The target was lipoyl synthase from bacteria.

Target sequence: MRRDNPGTKLEVLVPDFEGNWEALQLVLDERPDVLNHNTETVPRLYRRVRNRADYARSLELLRRAGEYRDRCHPAMFTKSGIMLGLGESLEEVRQALRDVREQGTDILTVGQYMRPTMKHLPVERYWSPEEFEGLRQEALSLGYRFVEAGPLVRSPYHAGRHRAGAEGACGHHS

Starting nanobody (VHH), numbered sequentially along the chain: QVQLQESGGGLVQAGGSLRLSCAASGSTSNIDYMGWYRQAPGKQREFVAISEGDINAYAGSVKGRFTISRDNAKNTVYLQMNSLEPEDTAVYYCNVDVNNRDYWGQGTQVTVSA

The predicted pose of the binder on its target:
Amino acid sequence: MRRDNPGTKLEVLVPDFEGNWEALQLVLDERPDVLNHNTETVPRLYRRVRNRADYARSLELLRRAGEYRDRCHPAMFTKSGIMLGLGESLEEVRQALRDVREQGTDILTVGQYMRPTMKHLPVERYWSPEEFEGLRQEALSLGYRFVEAGPLVRSPYHAGRHRAGAEGACGHHS
Amino acid sequence: QVQLQESGGGLVQAGGSLRLSCAASGSTSNIDYMGWYRQAPGKQREFVAISEGDINAYAGSVKGRFTISRDNAKNTVYLQMNSLEPEDTAVYYCNVDVNNRDYWGQGTQVTVSA
């Protein structure tokens, strides 16, 4: 754990908890360095790609994590990710980047969907490195603090050891 | 590519205990989180517990009564359920994230009689 190794970055990936925000709060109370929740895809494709998920719920999770960060843990980053190649248009991706940024999300990853098995959705297209770079630059212009975009992007962001001096205490939260 | 095998459900009297387990097999090299959800008849599925690294989190309704744990060598997650109440009656589902994909078990029935 961080106390035994204070230079180790703690990133936690969470589901949407089916809207149980008390569960989100319990994870946030552990004071992760990065709270990660993947948006995965654009709203139009949500029913096909993530049939038990809800785009608005994922945005709300990110908003709540950002509000906690701003009030209680300013050194924490919030993070989300999107996969390309499932049939989305460029403009749909751009809108999702704006939507996710509007929740205060700090870190964005954009990667290429790779089909895990023949039972999963097919790859509709492979986006080019130039297209990923364009999206990376656009995301930076929207205010994301760190962006990784490319076909093999899967790595968590690591902020290093300087975070040891960033502390905050959350007041009463009802 | 990932198979989940749940076990440990059954019928128990109120106040009793059960231990659920869920073993993940197949392509399990990068398990991020393992957790439990439940669905009672006529209700939406709800979160119960999650384990990721050293962090465990619980729904408020089970906190203090349920304990999640993992055996990473066996890719198995457990849910120890103590002080069971009739309101805990549900189908319990294992949920595992591997390589940023969610996998779900078929569910195991837990029935708590008054």
């Amino acid at each position: 754990m961080r106390r035994d190794n204070p230079g180790t970055k703690l990133e936690v990936l969470v589901p949407d908890f089916e809207g149980n925000w008390e569960a989100l709060q319990l994870v946030l109370d552990e004071r992760p360095d990065v709270l990660n929740h993947n948006t995965e895809t654009v709203p139009r494709l949500y029913r096909r790609v993530r049939n038990r998920a809800d785009y608005a719920r994922s945005l709300e999770l990110l908003r709540r994590a950002g509000e906690y960060r701003d009030r209680c843990h300013p050194a924490m980053f919030t993070k989300s990710g999107i996969m390309l190649g499932l049939g989305e248009s460029l403009e749909e991706v751009r809108q999702a980047l704006r939507d996710v940024r509007e929740q205060g999300t700090d870190i964005l990853t954009v990667g290429q969907y790779m089909r895990p098995t023949m039972k999963h959705l097919p790859v509709e297209r492979y986006w080019s490195p130039e297209e990923f770079e364009g999206l990376r630059q656009e995301a930076l212009s929207l205010g994301y603090r760190f962006v990784e975009a490319g076909p093999l992007v899967r790595s968590p962001y690591h902020a290093g050891r300087h975070r040891a001096g960033a502390e905050g205490a959350c007041g009463h939260h009802s | 590519q990932v198979q989940l095998q749940e076990s440990g459900g059954g019928l128990v009297q109120a106040g009793g205990s059960l231990r659920l387990s869920c073993a993940a097999s197949g392509s399990t090299s990068n398990i991020d989180y393992m957790g439990w959800y439940r669905q009672a008849p006529g209700k939406q599925r709800e979160f119960v517990a999650i384990s990721e690294g050293d962090i465990n989190a619980y729904a408020g309704s089970v906190k203090g009564r349920f304990t999640i744990s993992r055996d990473n060598a066996k890719n198995t997650v457990y849910l120890q359920m103590n002080s069971l109440e009739p309101e805990d009656t549900a189908v319990y589902y294992c949920n595992v994230d591997v390589n940023n994909r969610d996998y779900w078990g078929q569910g195991t029935q837990v029935t708590v009689s008054a």

All structures and outcomes described here were computed, and none was confirmed by experiment.

The first design made the substitution Y33->L in the binder's CDR1, where the tyrosine lay against target residues L13, V14 and P15. Predicted binding was far worse than for the starting design, which was kept. The variant could not be placed on the target with confidence. Leucine is hydrophobic too, but it probably could not replace the broad, flat ring across this stretch.

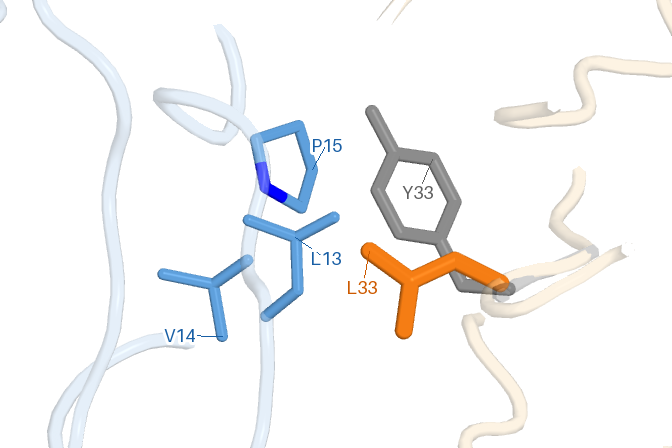
Y33->L overlaid on the earlier pose beside target L13, V14 and P15, with the old side chain in gray, the new one in orange and target residues in blue. Dashes in these pictures mark polar contacts in a single prediction; a bond that most other predictions lack is treated as absent in the text.

The next design combined D32->N + D97->N. D32 in CDR1 rested on target L13, which D97 in CDR3 only grazed. Predicted binding rose sharply, and this became the best design so far. The asparagines met L13 much as the aspartates had. Removing negative charge beside a hydrophobic side chain may have made that surface easier to bury, though neither substitution was tested alone.

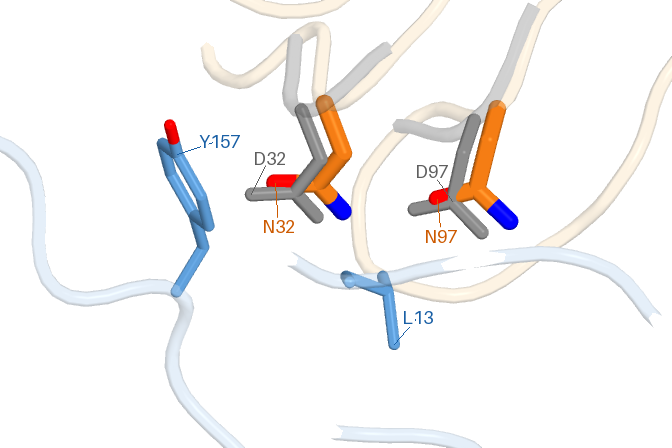
D32->N + D97->N with target L13 and Y157.

With both asparagines carried forward, D102->G changed a CDR3 residue that had only a glancing contact with target R50. The substitution was expected to weaken the complex greatly and was dropped. No reliable bound arrangement emerged. So slight a contact did not explain the loss, but glycine may have loosened the loop or removed a useful attraction to the arginine.

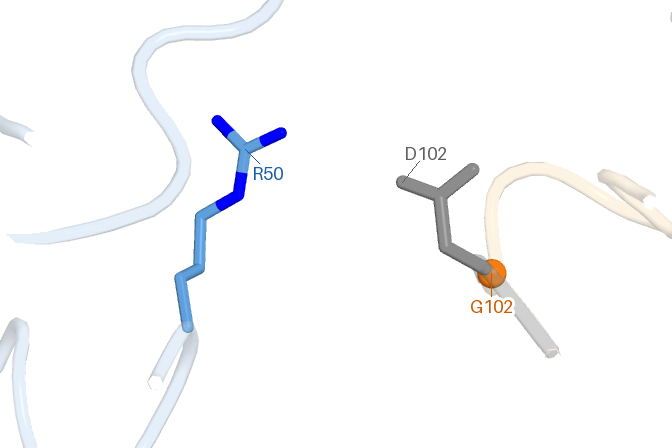
D102->G overlaid on the earlier pose near target R50.

I55->L + Y103->F altered two loops. I55 in CDR2 sat against V27 and E30 on a target helix, while Y103 in CDR3 brushed target H120. In the prediction, the variant performed far worse than the best design so far and was set aside. L55 kept both helix contacts, but F103 had no consistent partner, and binder Y33 lost touch with target V14. Either the altered branching at 55 or the missing hydroxyl at 103 could have been responsible.

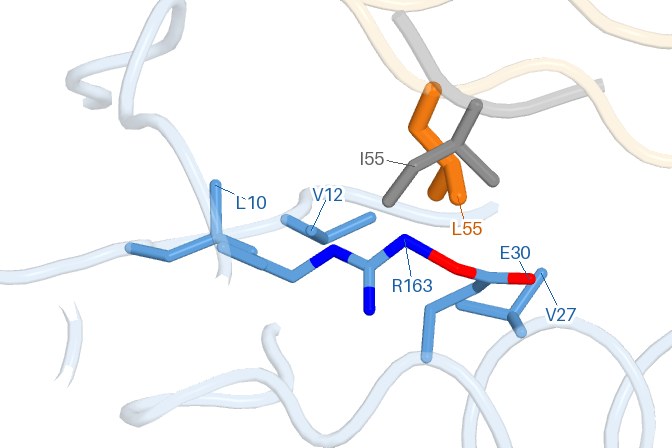
I55->L among target L10, V12, V27, E30 and R163.

N100->H replaced a CDR3 asparagine that, in the best design so far, hydrogen bonded to the backbone of target S155. The variant ranked far lower for predicted binding and was not kept. Its position on the target was uncertain. Histidine can also form hydrogen bonds, but its bulkier ring may not have fitted where the small amide did.

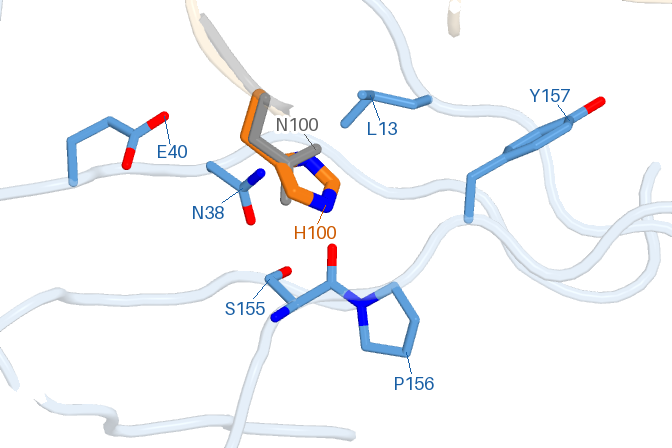
N100->H overlaid on the earlier pose near target N38, E40, S155 and Y157.

A59->T enlarged a CDR2 alanine that lay just within reach of target N20. It was predicted to leave the binder less able to bind, so the alanine stayed. The threonine did form a hydrogen bond to N20. A bond at an exposed edge often gains little over bonding to water, and this one may not have paid for the added bulk.

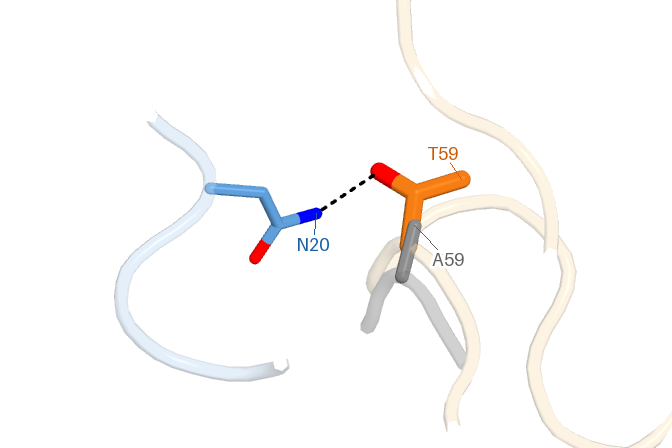
A59->T beside target N20.

A59->P + R101->L changed that same alanine near target N20, along with a CDR3 arginine resting on target P116. Predicted binding was far poorer than for the best design so far, and the pair was discarded. The variant had no dependable docking position. Proline may have distorted the backbone, or leucine may have suited the surface around P116 poorly, but the two effects could not be separated.

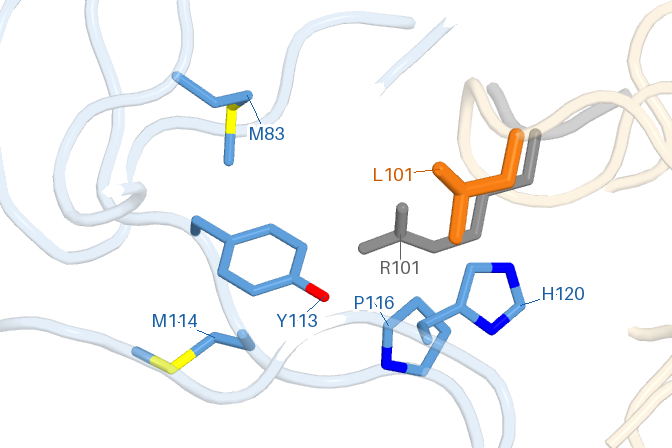
R101->L with target M83, Y113, M114, P116 and H120.

E52->Y changed a CDR2 glutamate that lay against target V12, L13 and Y157, with hydrogen bonds to Y157 and the L13 backbone. Predicted binding fell steeply, and the substitution was not retained. No confident complex was obtained. The long, rigid tyrosine was probably too large for the space beside this target strand.

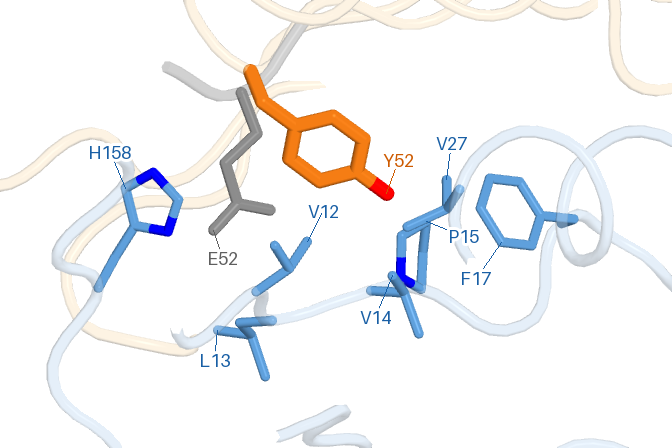
E52->Y near target V12, L13, V14, P15, F17 and V27.

R101->F put an aromatic ring in place of the CDR3 arginine on target P116. It was expected to strengthen the complex, and the variant became the best design so far. F101 kept the P116 contact and added target Y113 and H120, while binder Q1 gained a contact with target T117. A flat ring likely suited this cluster of cyclic side chains better than a flexible, charged chain. The earlier leucine had no ring, although its pairing with proline prevented a clean comparison.

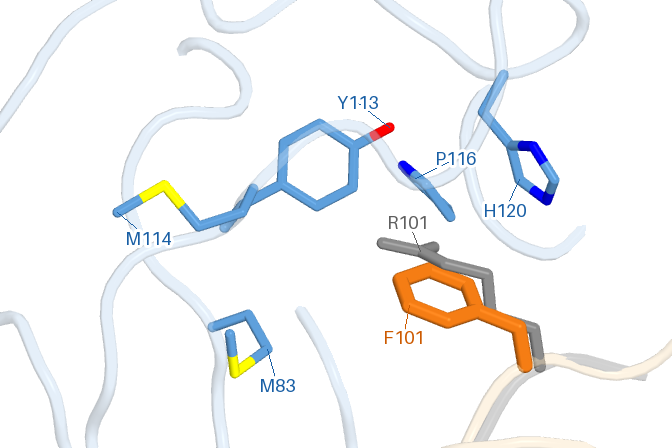
R101->F with target M83, Y113, M114, P116 and H120.

A59->T was then made in the design carrying F101, where the alanine still only skimmed target N20. The variant performed far worse in the prediction than the best design so far and was dropped. T59 again hydrogen bonded to N20, and binder K63 lost its contact with target L26. Both threonine results suggested that a larger, branched side chain sat poorly here despite the extra bond.

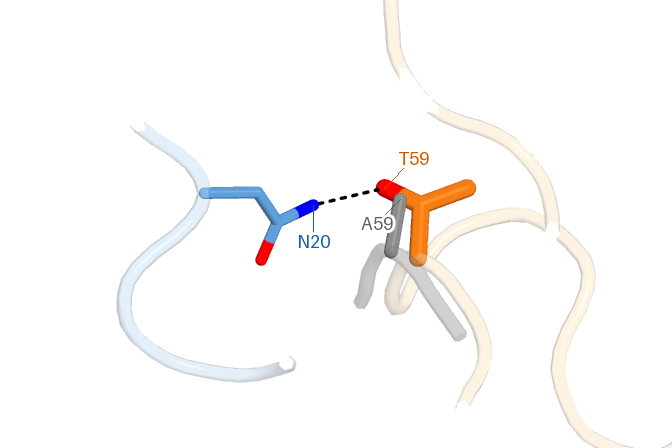
A59->T next to target N20.

E52->L replaced the CDR2 glutamate that touched target V12, L13 and Y157 and hydrogen bonded to the latter two. The variant ranked higher for predicted binding and became the best design so far. L52 nestled against target V12, V14 and V27, and its backbone hydrogen bonded to Y157. Three contacts lapsed elsewhere: binder Y33 with target V14, binder I50 with target F17, and binder K63 with target L26. The valines probably favored a medium-sized aliphatic side chain, which avoided both the charge of glutamate and the bulk of tyrosine.

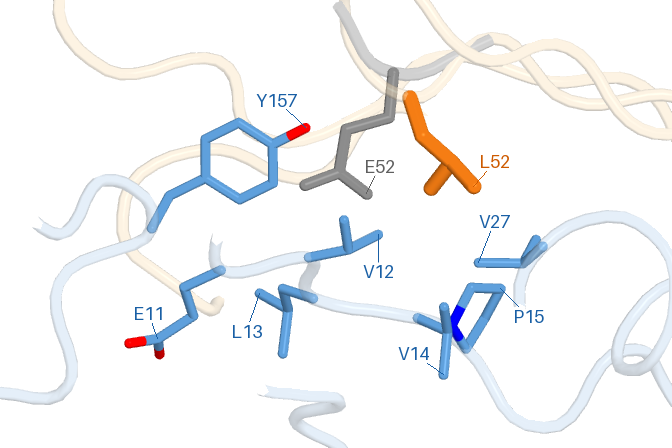
E52->L among target V12, L13, V14, V27 and Y157.

D54->G + A57->V changed two CDR2 residues in the design carrying L52. D54 had no lasting contact with the target, and A57 sat on the target helix at A23 and L26. The pair was predicted to leave the binder about as able to bind as before, and was not adopted. G54 stayed clear of the target, and V57 touched the same two helix residues. Binder Y33 regained target V14, and binder Y37 and L52 reached target F17, but binder N32 lost target Y157 and binder L52 lost target V12. These gains and losses may have roughly cancelled.

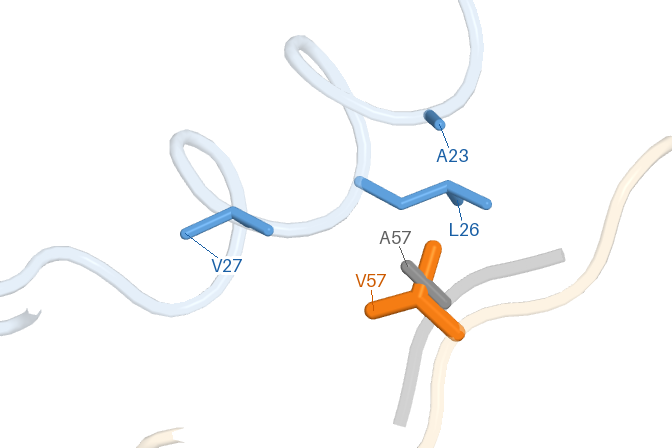
A57->V against target A23, L26 and V27.

I55->L + A57->N changed two CDR2 residues facing the target helix, I55 at V27 and E30, and A57 at A23 and L26. Predicted binding was far below that of the best design so far, which was retained. N57 hydrogen bonded to the A23 backbone and still touched L26, and binder I50 regained target F17. However, binder L55 and L52 both lost target V27. Poorer packing there, or a polar amide on a hydrophobic face, could have accounted for the drop. I55->L had now appeared in two unfavorable pairs, but never alone.

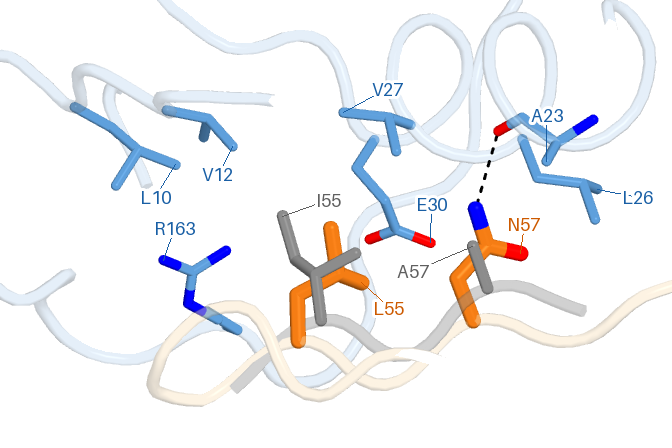
I55->L + A57->N near target V12, A23, L26, V27 and E30.

A57->M lengthened the small CDR2 side chain that rested on target A23 and L26. Predicted binding went down, and the alanine was kept. M57 reached target L26 and V27 but no longer touched A23. Binder Y37 and I50 picked up target F17, while binder F101 lost target H120. Since valine had been tolerated in a pair, methionine's length may have been the problem, shifting the binder enough to disturb CDR3.

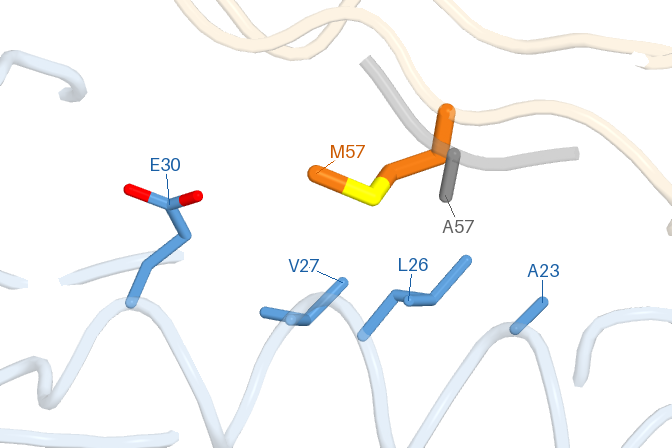
A57->M with target A23, L26, V27 and E30.

T28->V changed a CDR1 threonine that made no regular contact with the target. It was expected to leave the complex about unchanged and was not carried forward. V28 also stayed off the target, which probably explained the lack of effect. New contacts appeared between binder D54 and target M1, and between the binder's G60 backbone and target E22, without a clear predicted benefit.

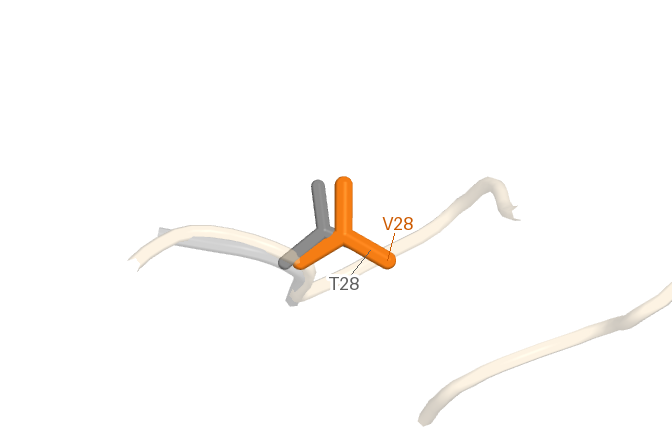
T28->V, with no target residue close enough to be drawn.

Y33->I replaced the CDR1 tyrosine, which at this stage lay against target L13 and P15. The variant performed far worse in the prediction than the best design so far and was discarded. As with leucine at this position, no trustworthy placement on the target was found. Both results suggested that hydrophobicity was not enough and that the tyrosine's ring, or possibly its hydroxyl, was needed.

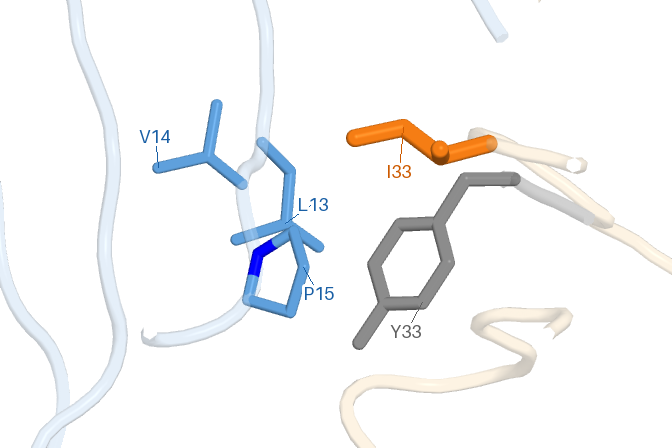
Y33->I overlaid on the earlier pose beside target L13, V14 and P15.

The best design overall carried D32->N + E52->L + D97->N + R101->F. Its predicted binding was far better than that of the starting nanobody, and its interface was modelled with confidence.

Final sequence: QVQLQESGGGLVQAGGSLRLSCAASGSTSNINYMGWYRQAPGKQREFVAISLGDINAYAGSVKGRFTISRDNAKNTVYLQMNSLEPEDTAVYYCNVNVNNFDYWGQGTQVTVSA

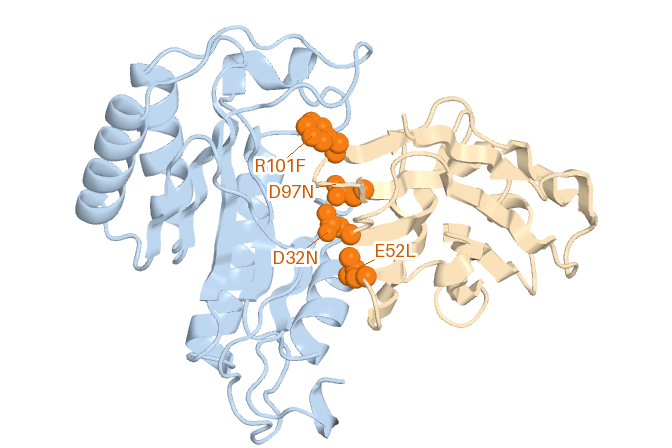
The final complex, with the target in pale blue, the binder in pale orange and side chains that differ from the start as orange spheres.

For this target, the predictions favored uncharged side chains of the right shape on its hydrophobic patches. These were tyrosine at binder position 33 over target L13 and P15, leucine at 52 among target V12, V14 and V27, and phenylalanine at 101 against target M83, Y113, P116 and H120. Asparagine was preferred to aspartate at binder positions 32 and 97, taken together, near target L13. The target helix was well served by binder I55 and a small nonpolar residue at 57. The binder's framework also contributed, though it was never varied: R45 formed a salt bridge with target E18, Y37 touched the same glutamate, F47 covered target F17, N20 and A23, and W104 lay against target R52.

The predictions favored keeping binder A59, N100 and D102. They argued against leucine or isoleucine at 33, tyrosine at 52 and methionine at 57, and less conclusively against the paired substitutions that included leucine at 55. An added hydrogen bond at 57 or 59 never came with better predicted binding.